Side-chain changes in a minibinder against UPF0125 protein BC443_14295

The target was UPF0125 protein BC443_14295 from Halomonadaceae.

Target sequence: MTNVEVAFATPEHQIIVRLSLEPDMSARQAVMLADLPTRHSAWAGFDFATAPLGIFGERLRAPEDYSPLEGERIEVYRPLEIDPKQARRERAASVTSR

Starting binder sequence: SEREKKILRLSELYDNLVILLNYWKSTDDEEEKNEIESEFAEIFKEHKELAKELLGIDYGNLGPKEAVEAFKKTMKEVFQFIKREEKKMQ

The two are predicted to dock like this:
């Protein structure tokens, strides 16, 4: 088992998820295992399957082919929106309505 | 102990800097980048003093953009130090 962390942040919320991985699991698989869309309502519409990933501030060229080392922290950078209705709901939730 | 408190503080500052780096990497807006860099530089002042004291890393005087890049270059070394020291406290 390899102990890793997944870090993701937006203005609304920040999280560091601690995980134990099988040794052959990739950085992408670790991010999907972290289940980030369920961790905050604003994140439900984000496409974490394609989000850029980094380690120590450097973007991974092939996150599907990189297996993290013990103690590494995978950094998830801004994902694309995959549901325009979800984006509208997030903006409405963050703005005081009249 | 005093040393243990400083290591825990270094870890807290490190996590905050990683969060700001994520924001910085996630935007193409120059005004937003400048704001993030300014906030980064404030936290980095205490981070660099602890890094010098605990790891011997001397960043020197850096502007905000330079602080972000310098942090990136040393992230692995600082992270590995923090994890080793935290393990000793367990």
């Amino acid at each position: 088992m390899t102990n890793v962390e997944v870090a993701f942040a937006t203005p609304e919320h920040q999280i560091i998820v601690r995980l134990s991985l099988e040794p052959d699991m990739s950085a992408r698989q670790a991010v999907m295992l972290a289940d980030l869309p369920t961790r905050h309502s604003a994140w439900a519409g984000f496409d974490f399957a394609t989000a850029p990933l980094g380690i120590f501030g450097e973007r991974l060229r092939a996150p599907e082919d990189y297996s993290p080392l013990e103690g590494e922290r995978i950094e998830v950078y801004r994902p694309l929106e995959i549901d325009p209705k979800q984006a509208r709901r997030e903006r409405a939730a963050s703005v005081t309505s009249r | 102990s005093e040393r243990e408190k400083k290591i825990l503080r270094l870890s807290e500052l490190y996590d905050n800097l990683v969060i700001l780096l994520n924001y910085w990497k996630s935007t193409d807006d120059e005004e937003e980048k400048n704001e993030i860099e300014s906030e980064f530089a404030e936290i980095f002042k205490e981070h660099k003093e602890l890094a010098k004291e605990l790891l011997g890393i001397d960043y020197g005087n850096l502007g905000p953009k330079e602080a972000v890049e310098a942090f990136k270059k040393t992230m692995k070394e600082v992270f590995q130090f923090i994890k080793r020291e935290e393990k000793k406290m367990q």

Every structure and binding effect described here was predicted by computation, not measured.

1. M75Q/F79Y, in helix 3 of the binder, ranked lower than the starting design, which remained the current lead. Both changes made hydrophobic side chains more polar. Neither design could be placed reliably on the target, so no contact explained the difference.

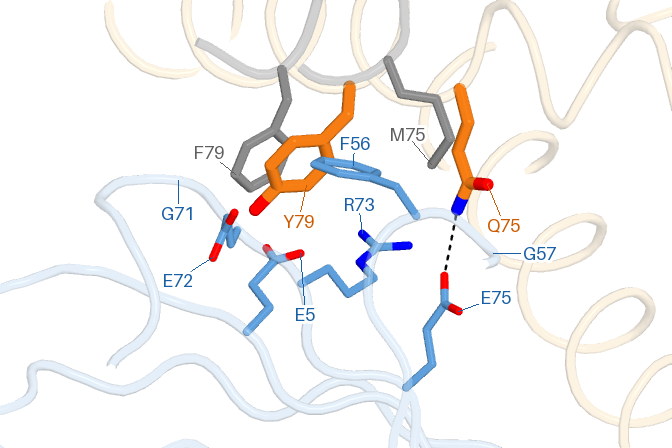
M75Q/F79Y near target Phe56, Gly57 and Arg73, with old side chains in gray, new ones in orange and target residues in blue. Dashes in these pictures mark polar contacts in a single prediction; a bond that most other predictions lack is treated as absent in the text.

2. S26Q/K76Y also ranked lower and was set aside. It lengthened a small polar side chain in helix 1 and replaced a positive charge in helix 3 with an aromatic ring. The binding geometry remained too uncertain to interpret.

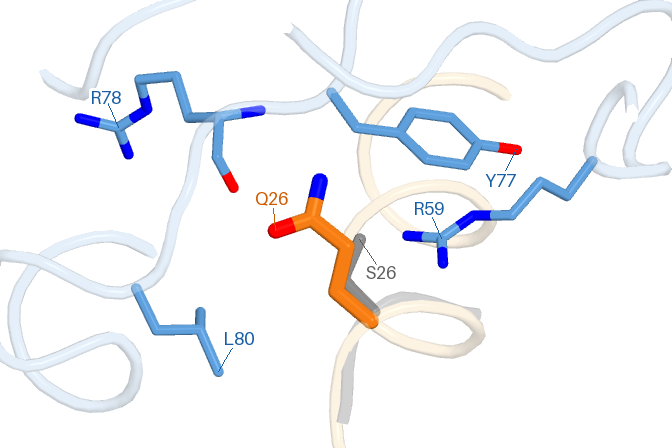
S26Q near target Arg59, Tyr77 and Arg78, with the old binder laid onto the new pose.

3. With N22K, predicted affinity was lower, and the starting design was retained. A short neutral amide in helix 1 became a long, positively charged side chain, but without a dependable model of either complex the cause was unclear.

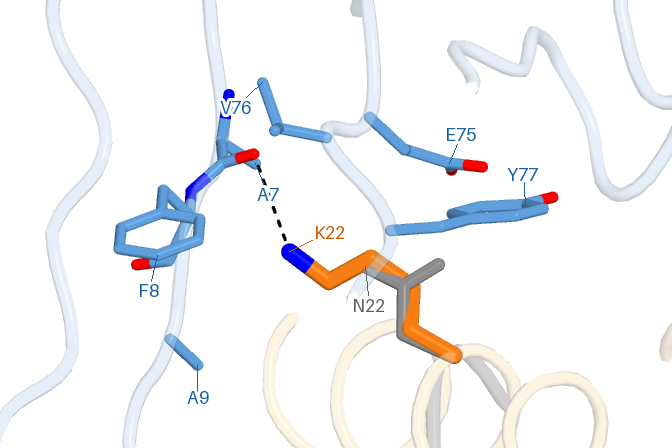
N22K near target Ala7, Glu75 and Tyr77, with the old binder superimposed on the new pose.

4. Y23M/K25I, in helix 1, ranked far higher and became the current lead. The binder now took up a well-defined position, with its Met23 against target Ala9, Thr10 and Pro11, and its Ile25 against the target loop residues Gly57 and Tyr77. Nonpolar side chains plausibly suited these surfaces, although the contributions of the two changes could not be separated.

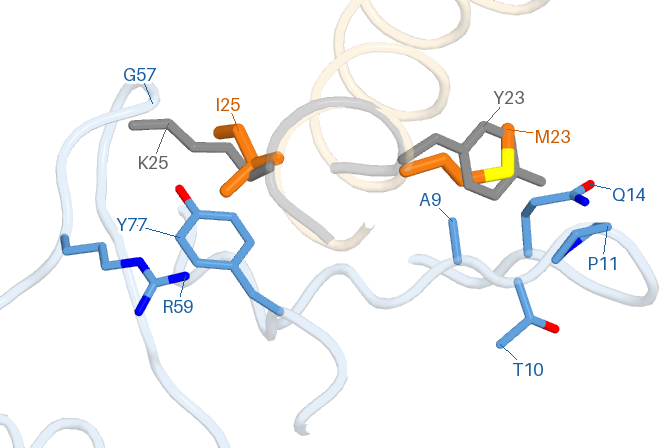
Y23M/K25I with target Ala9, Thr10, Pro11, Gly57 and Tyr77.

5. N22M produced a large increase in predicted affinity and was carried forward. Binder Asn22 had rested only against target Glu75, whereas Met22 kept that contact and extended to target Ala7, Phe8 and Tyr77. The longer, flexible, nonpolar chain probably filled space over the target's strands that the amide had left empty.

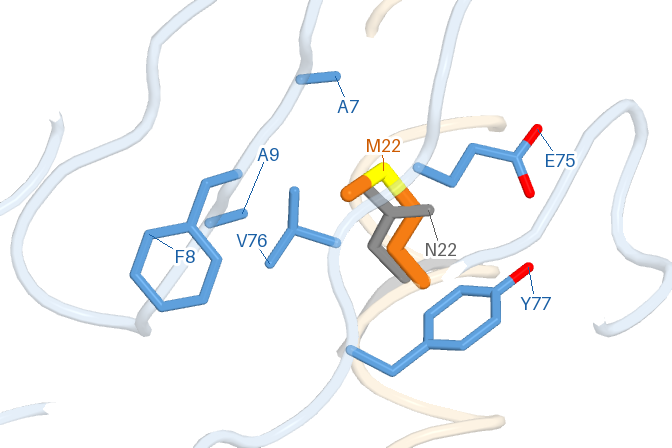
N22M with target Ala7, Phe8, Glu75 and Tyr77.

6. I19F was predicted to stabilize the complex and joined the current lead. In helix 1, Ile19 had lain against target Ala9 and Gln14, and Phe19 additionally reached Ile15 and Ile16 of the target. The broader hydrophobic coverage apparently outweighed any repulsion from a new approach of binder Lys83 to target Arg18.

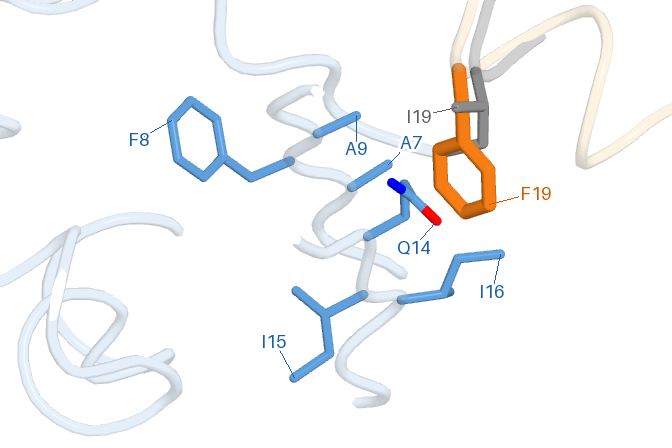
I19F with target Ala9, Gln14, Ile15 and Ile16.

7. M23Q/V68I left predicted affinity essentially unchanged and was not adopted. Binder Gln23 met target Ala9, Thr10 and Pro11 just as methionine had, suggesting that this site accepted a polar chain of similar length. Position 68, in helix 3, made no persistent target contact with either side chain. Binder Lys72 lost its packing against target Glu58 without evident cost.

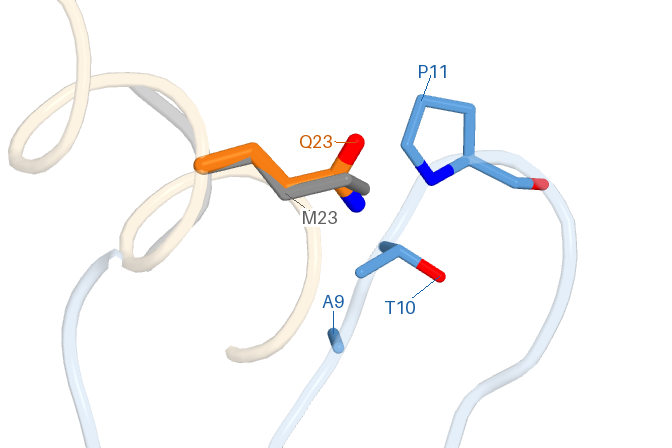
M23Q beside target Ala9, Thr10 and Pro11.

8. Predicted affinity decreased sharply with V18R/M22L, and the pair was discarded. Binder Val18 had only grazed target Arg73, whereas Arg18 pressed against it, bringing positive charges together. Binder Leu22 kept target Ala7, Glu75 and Tyr77 but exchanged Phe8 for Ala9, and packing elsewhere on target Ile16, Pro11 and Glu58 was reduced. Charge repulsion, a poorer fit of the branched leucine, or both could have been responsible.

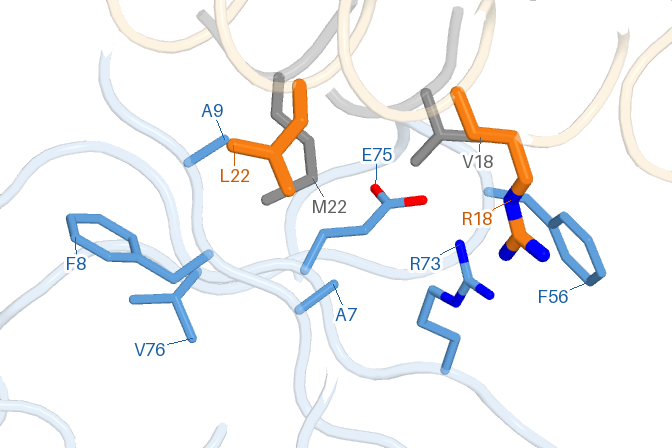
V18R/M22L with target Ala7, Phe8, Arg73 and Glu75.

9. S26N was predicted to destabilize the complex, so serine stayed. Binder Ser26 had sat against target Arg78 and formed a hydrogen bond to its backbone. Asn26 touched target Tyr77 as well as Arg78 but lacked that bond. The small hydroxyl side chain seemed to fit this loop better, and a new contact between binder Met22 and target Val76 did not compensate.

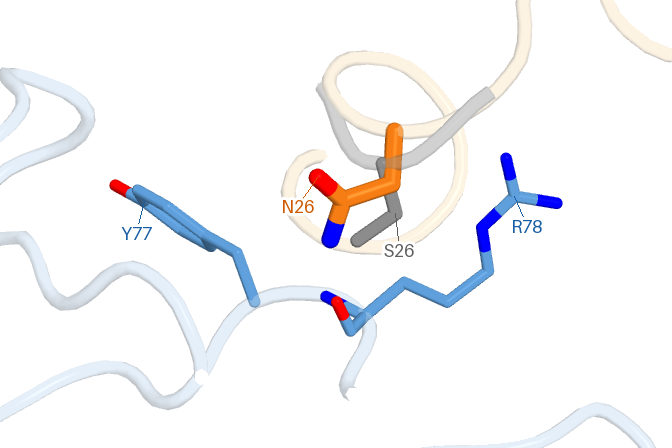
S26N beside target Tyr77 and Arg78.

10. V18T/Q80N ranked about level with the current lead, which was kept. Binder Thr18, similar in size to valine, brushed target Glu75 in addition to Arg73, while position 80 in helix 3 had no lasting target contact before or after. Conservative, uncharged replacements appeared to be tolerated at these peripheral sites.

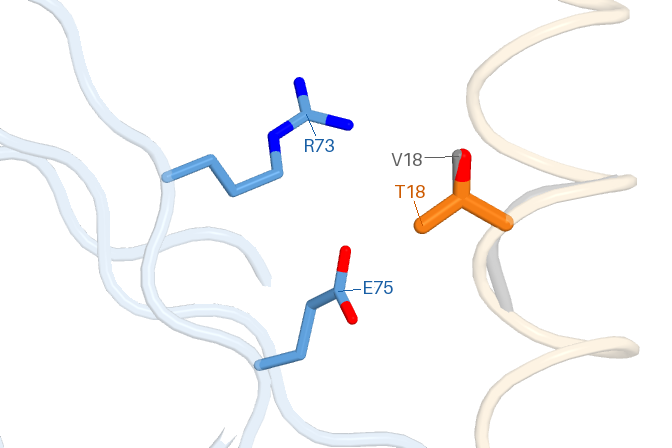
V18T beside target Arg73 and Glu75.

11. Y14I lowered predicted affinity and was rejected. Tyr14, in binder helix 1, had made only glancing contact with target Phe56 and Arg73, and Ile14 maintained none. Binder Lys72 also lost its packing against target Glu58, while binder Lys83 moved away from target Arg18 and Arg73. The ring may have helped position the helices, but these contacts did not clearly explain the loss.

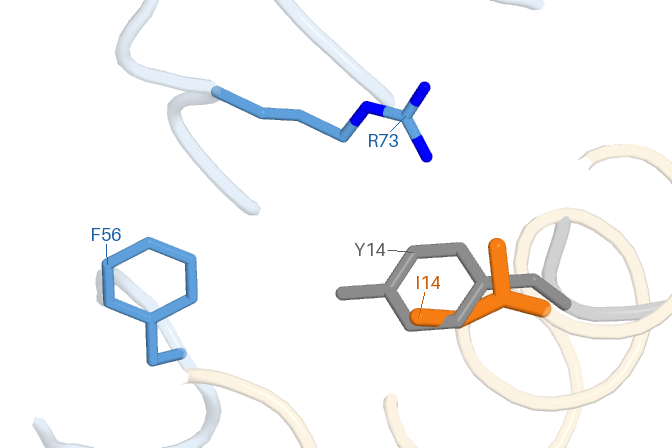
Y14I beside target Phe56 and Arg73.

12. M22Y/I25R ranked far lower and was dropped. Binder Met22 had covered target Ala7, Phe8, Glu75 and Tyr77, and binder Ile25 had met target Gly57 and Tyr77, but the variant could no longer be positioned with confidence. A rigid ring, a new charge, or the two together may have disrupted the packing around target Tyr77.

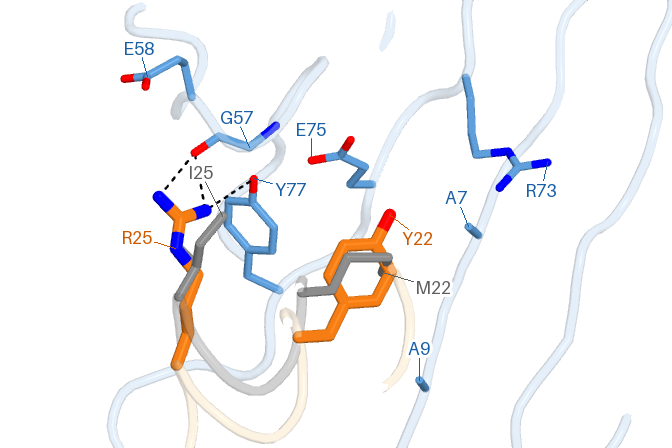
M22Y/I25R with target Ala7, Gly57, Glu75 and Tyr77.

13. For F19L/L21R, predicted affinity was lower, and neither change was kept. Binder Leu19 lost the contact with target Ile15, while binder Arg21 skimmed target Tyr77 as well as Gly57, which Leu21 had also grazed. Target Gly57 lost its packing with binder Ile25 and its hydrogen bond from binder Lys72. New contacts from binder Val18, Met22 and Met75 evidently did not offset the damage, which could not be assigned to either change alone.

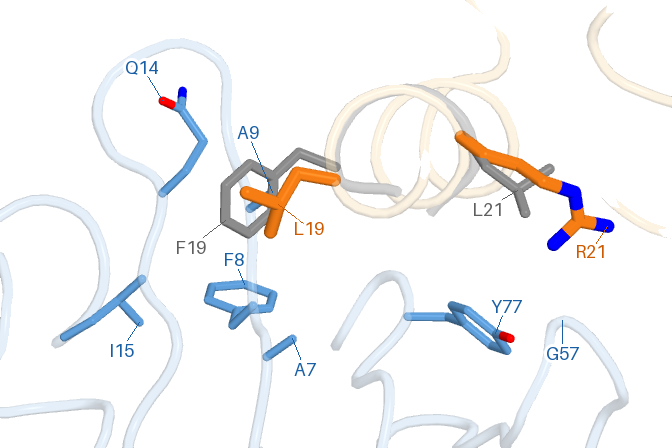
F19L/L21R with target Ala9, Gln14, Ile15, Gly57 and Tyr77.

14. K72M made little difference to predicted affinity, and the current lead stood. Lys72, in binder helix 3, had lain against target Gly57 and Glu58, donating a hydrogen bond to the backbone of the former and forming a salt bridge with the latter. Met72 only lightly touched target Phe56 and Gly57. The polar interactions may have been worth little overall, as is common where water competes for the same groups.

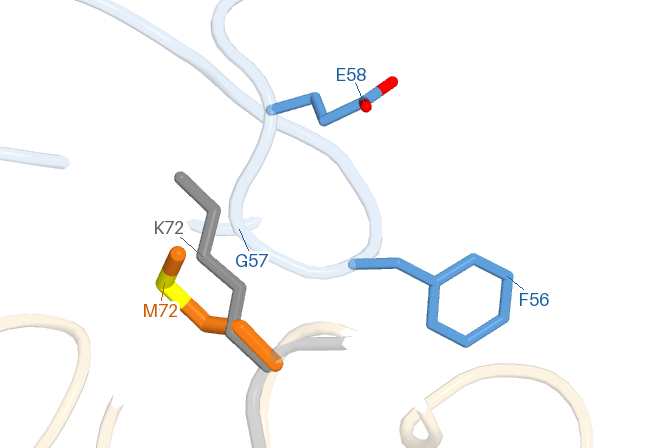
K72M beside target Phe56, Gly57 and Glu58.

15. S26E/M75N was predicted to destabilize the complex greatly and was not retained. Binder Glu26 kept a hydrogen bond to the backbone of target Arg78 and added contact with Tyr77. Binder Asn75 stayed against target Phe56 and gained a bond to its backbone. However, binder Met23 lost target Ala9, and binder Lys72 lost its bond to target Gly57 and its packing on Glu58. A larger, charged residue at 26 or a less hydrophobic one at 75 may have unsettled the fit despite the hydrogen bonds.

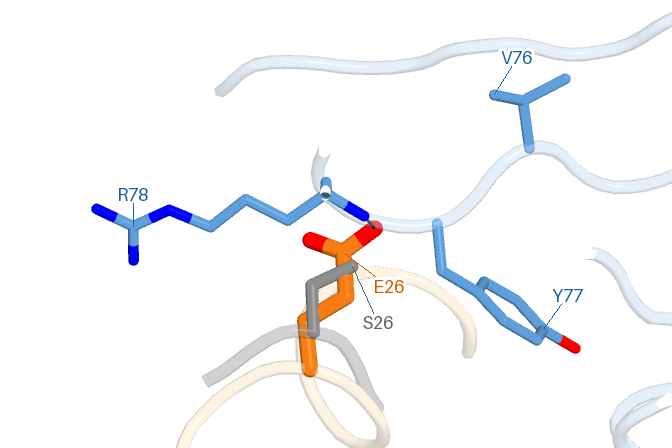
S26E beside target Val76, Tyr77 and Arg78.

16. F19L on its own decreased predicted affinity, so phenylalanine remained. Binder Leu19 held on to target Ala9 and Gln14 but no longer reached Ile15 or Ile16, much like the original isoleucine. Although binder Met22 gained contact with target Val76, this isolated change supported the inference that the ring's reach along the strand mattered.

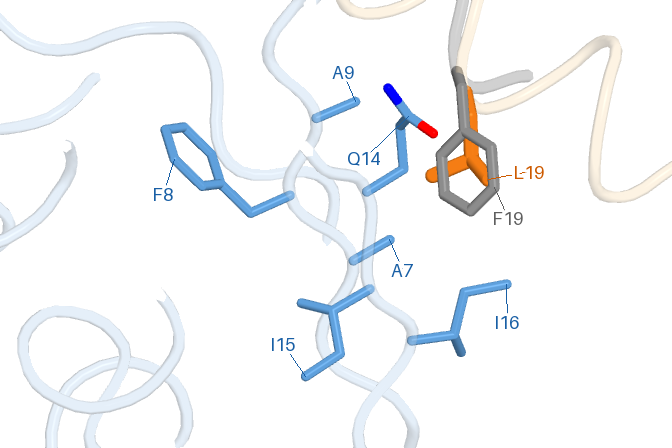
F19L with target Ala9, Gln14, Ile15 and Ile16.

17. With K76M, predicted affinity was about the same, and the change was not carried forward. Both lysine and methionine at this helix 3 position leaned on target Phe56. The contact probably depended on a long aliphatic chain more than on the terminal charge.

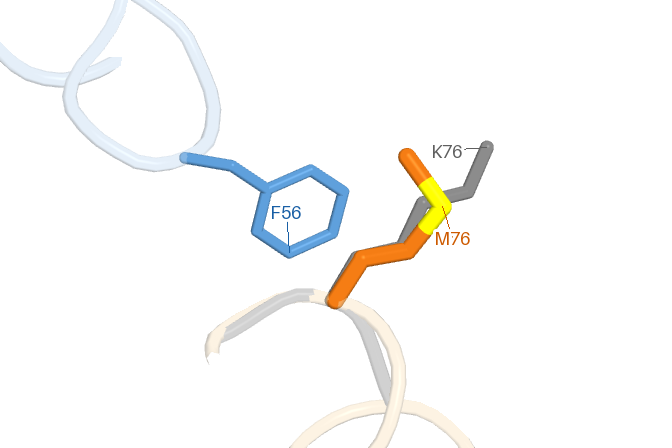
K76M beside target Phe56.

18. F19Y/M75V ranked lower than the current lead and was set aside. Binder Tyr19 retained target Ala9, Gln14 and Ile16 but lost Ile15. Binder Val75 still met target Phe56, while binder Lys72 no longer packed against target Gly57 and Glu58. The added hydroxyl may have displaced the ring, or the shorter, branched valine may have altered the seating of helix 3.

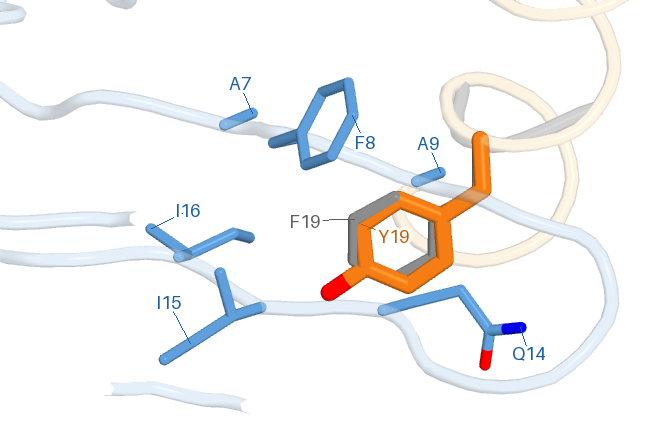
F19Y with target Ala9, Gln14, Ile15 and Ile16.

The best design overall was variant 6, which carried I19F/N22M/Y23M/K25I. It ranked far higher than the starting design and had a confidently predicted interface.

Final binder sequence: SEREKKILRLSELYDNLVFLLMMWISTDDEEEKNEIESEFAEIFKEHKELAKELLGIDYGNLGPKEAVEAFKKTMKEVFQFIKREEKKMQ

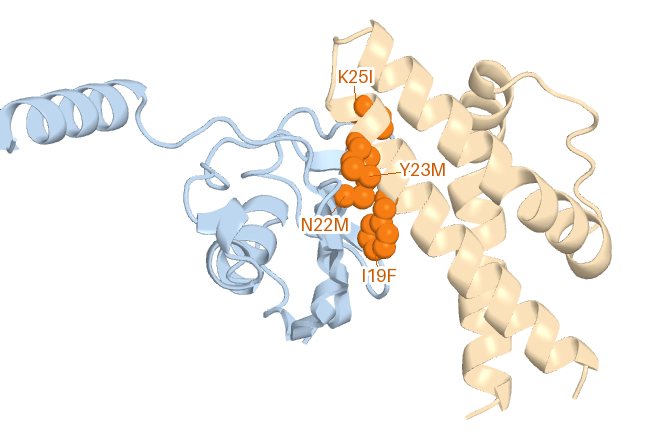
The whole final complex, with the target in pale blue, the binder in pale orange and the side chains that differ from the start as orange spheres.

The predictions favored a largely nonpolar face on binder helix 1, laid across the target's strands and adjoining loops. The clearest preferences were for flexible methionine at 22, against target Ala7, Phe8, Glu75 and Tyr77; phenylalanine at 19, reaching target Ile15 and Ile16; and small, hydrogen-bonding serine at 26, beside the backbone of target Arg78. Binder Met23 and Ile25 were favored as a pair, although glutamine appeared acceptable at 23. Tyrosine was preferred to isoleucine at 14 despite its light contact, and binder Asp15 formed a salt bridge with target Arg73 that was never tested directly.

Binder helix 3 covered target Phe56 with Met75, Lys76 and Phe79, and the charge at either 72 or 76 could be removed with little predicted effect. The predictions disfavored aliphatic residues in place of phenylalanine at 19, asparagine or lysine at 22, and asparagine at 26. Less certainly, because the evidence came from paired changes, they argued against arginine at 18 facing target Arg73, branched or aromatic residues at 22, positive charge at 21 or 25, longer side chains at 26, and shorter or polar replacements for binder Met75.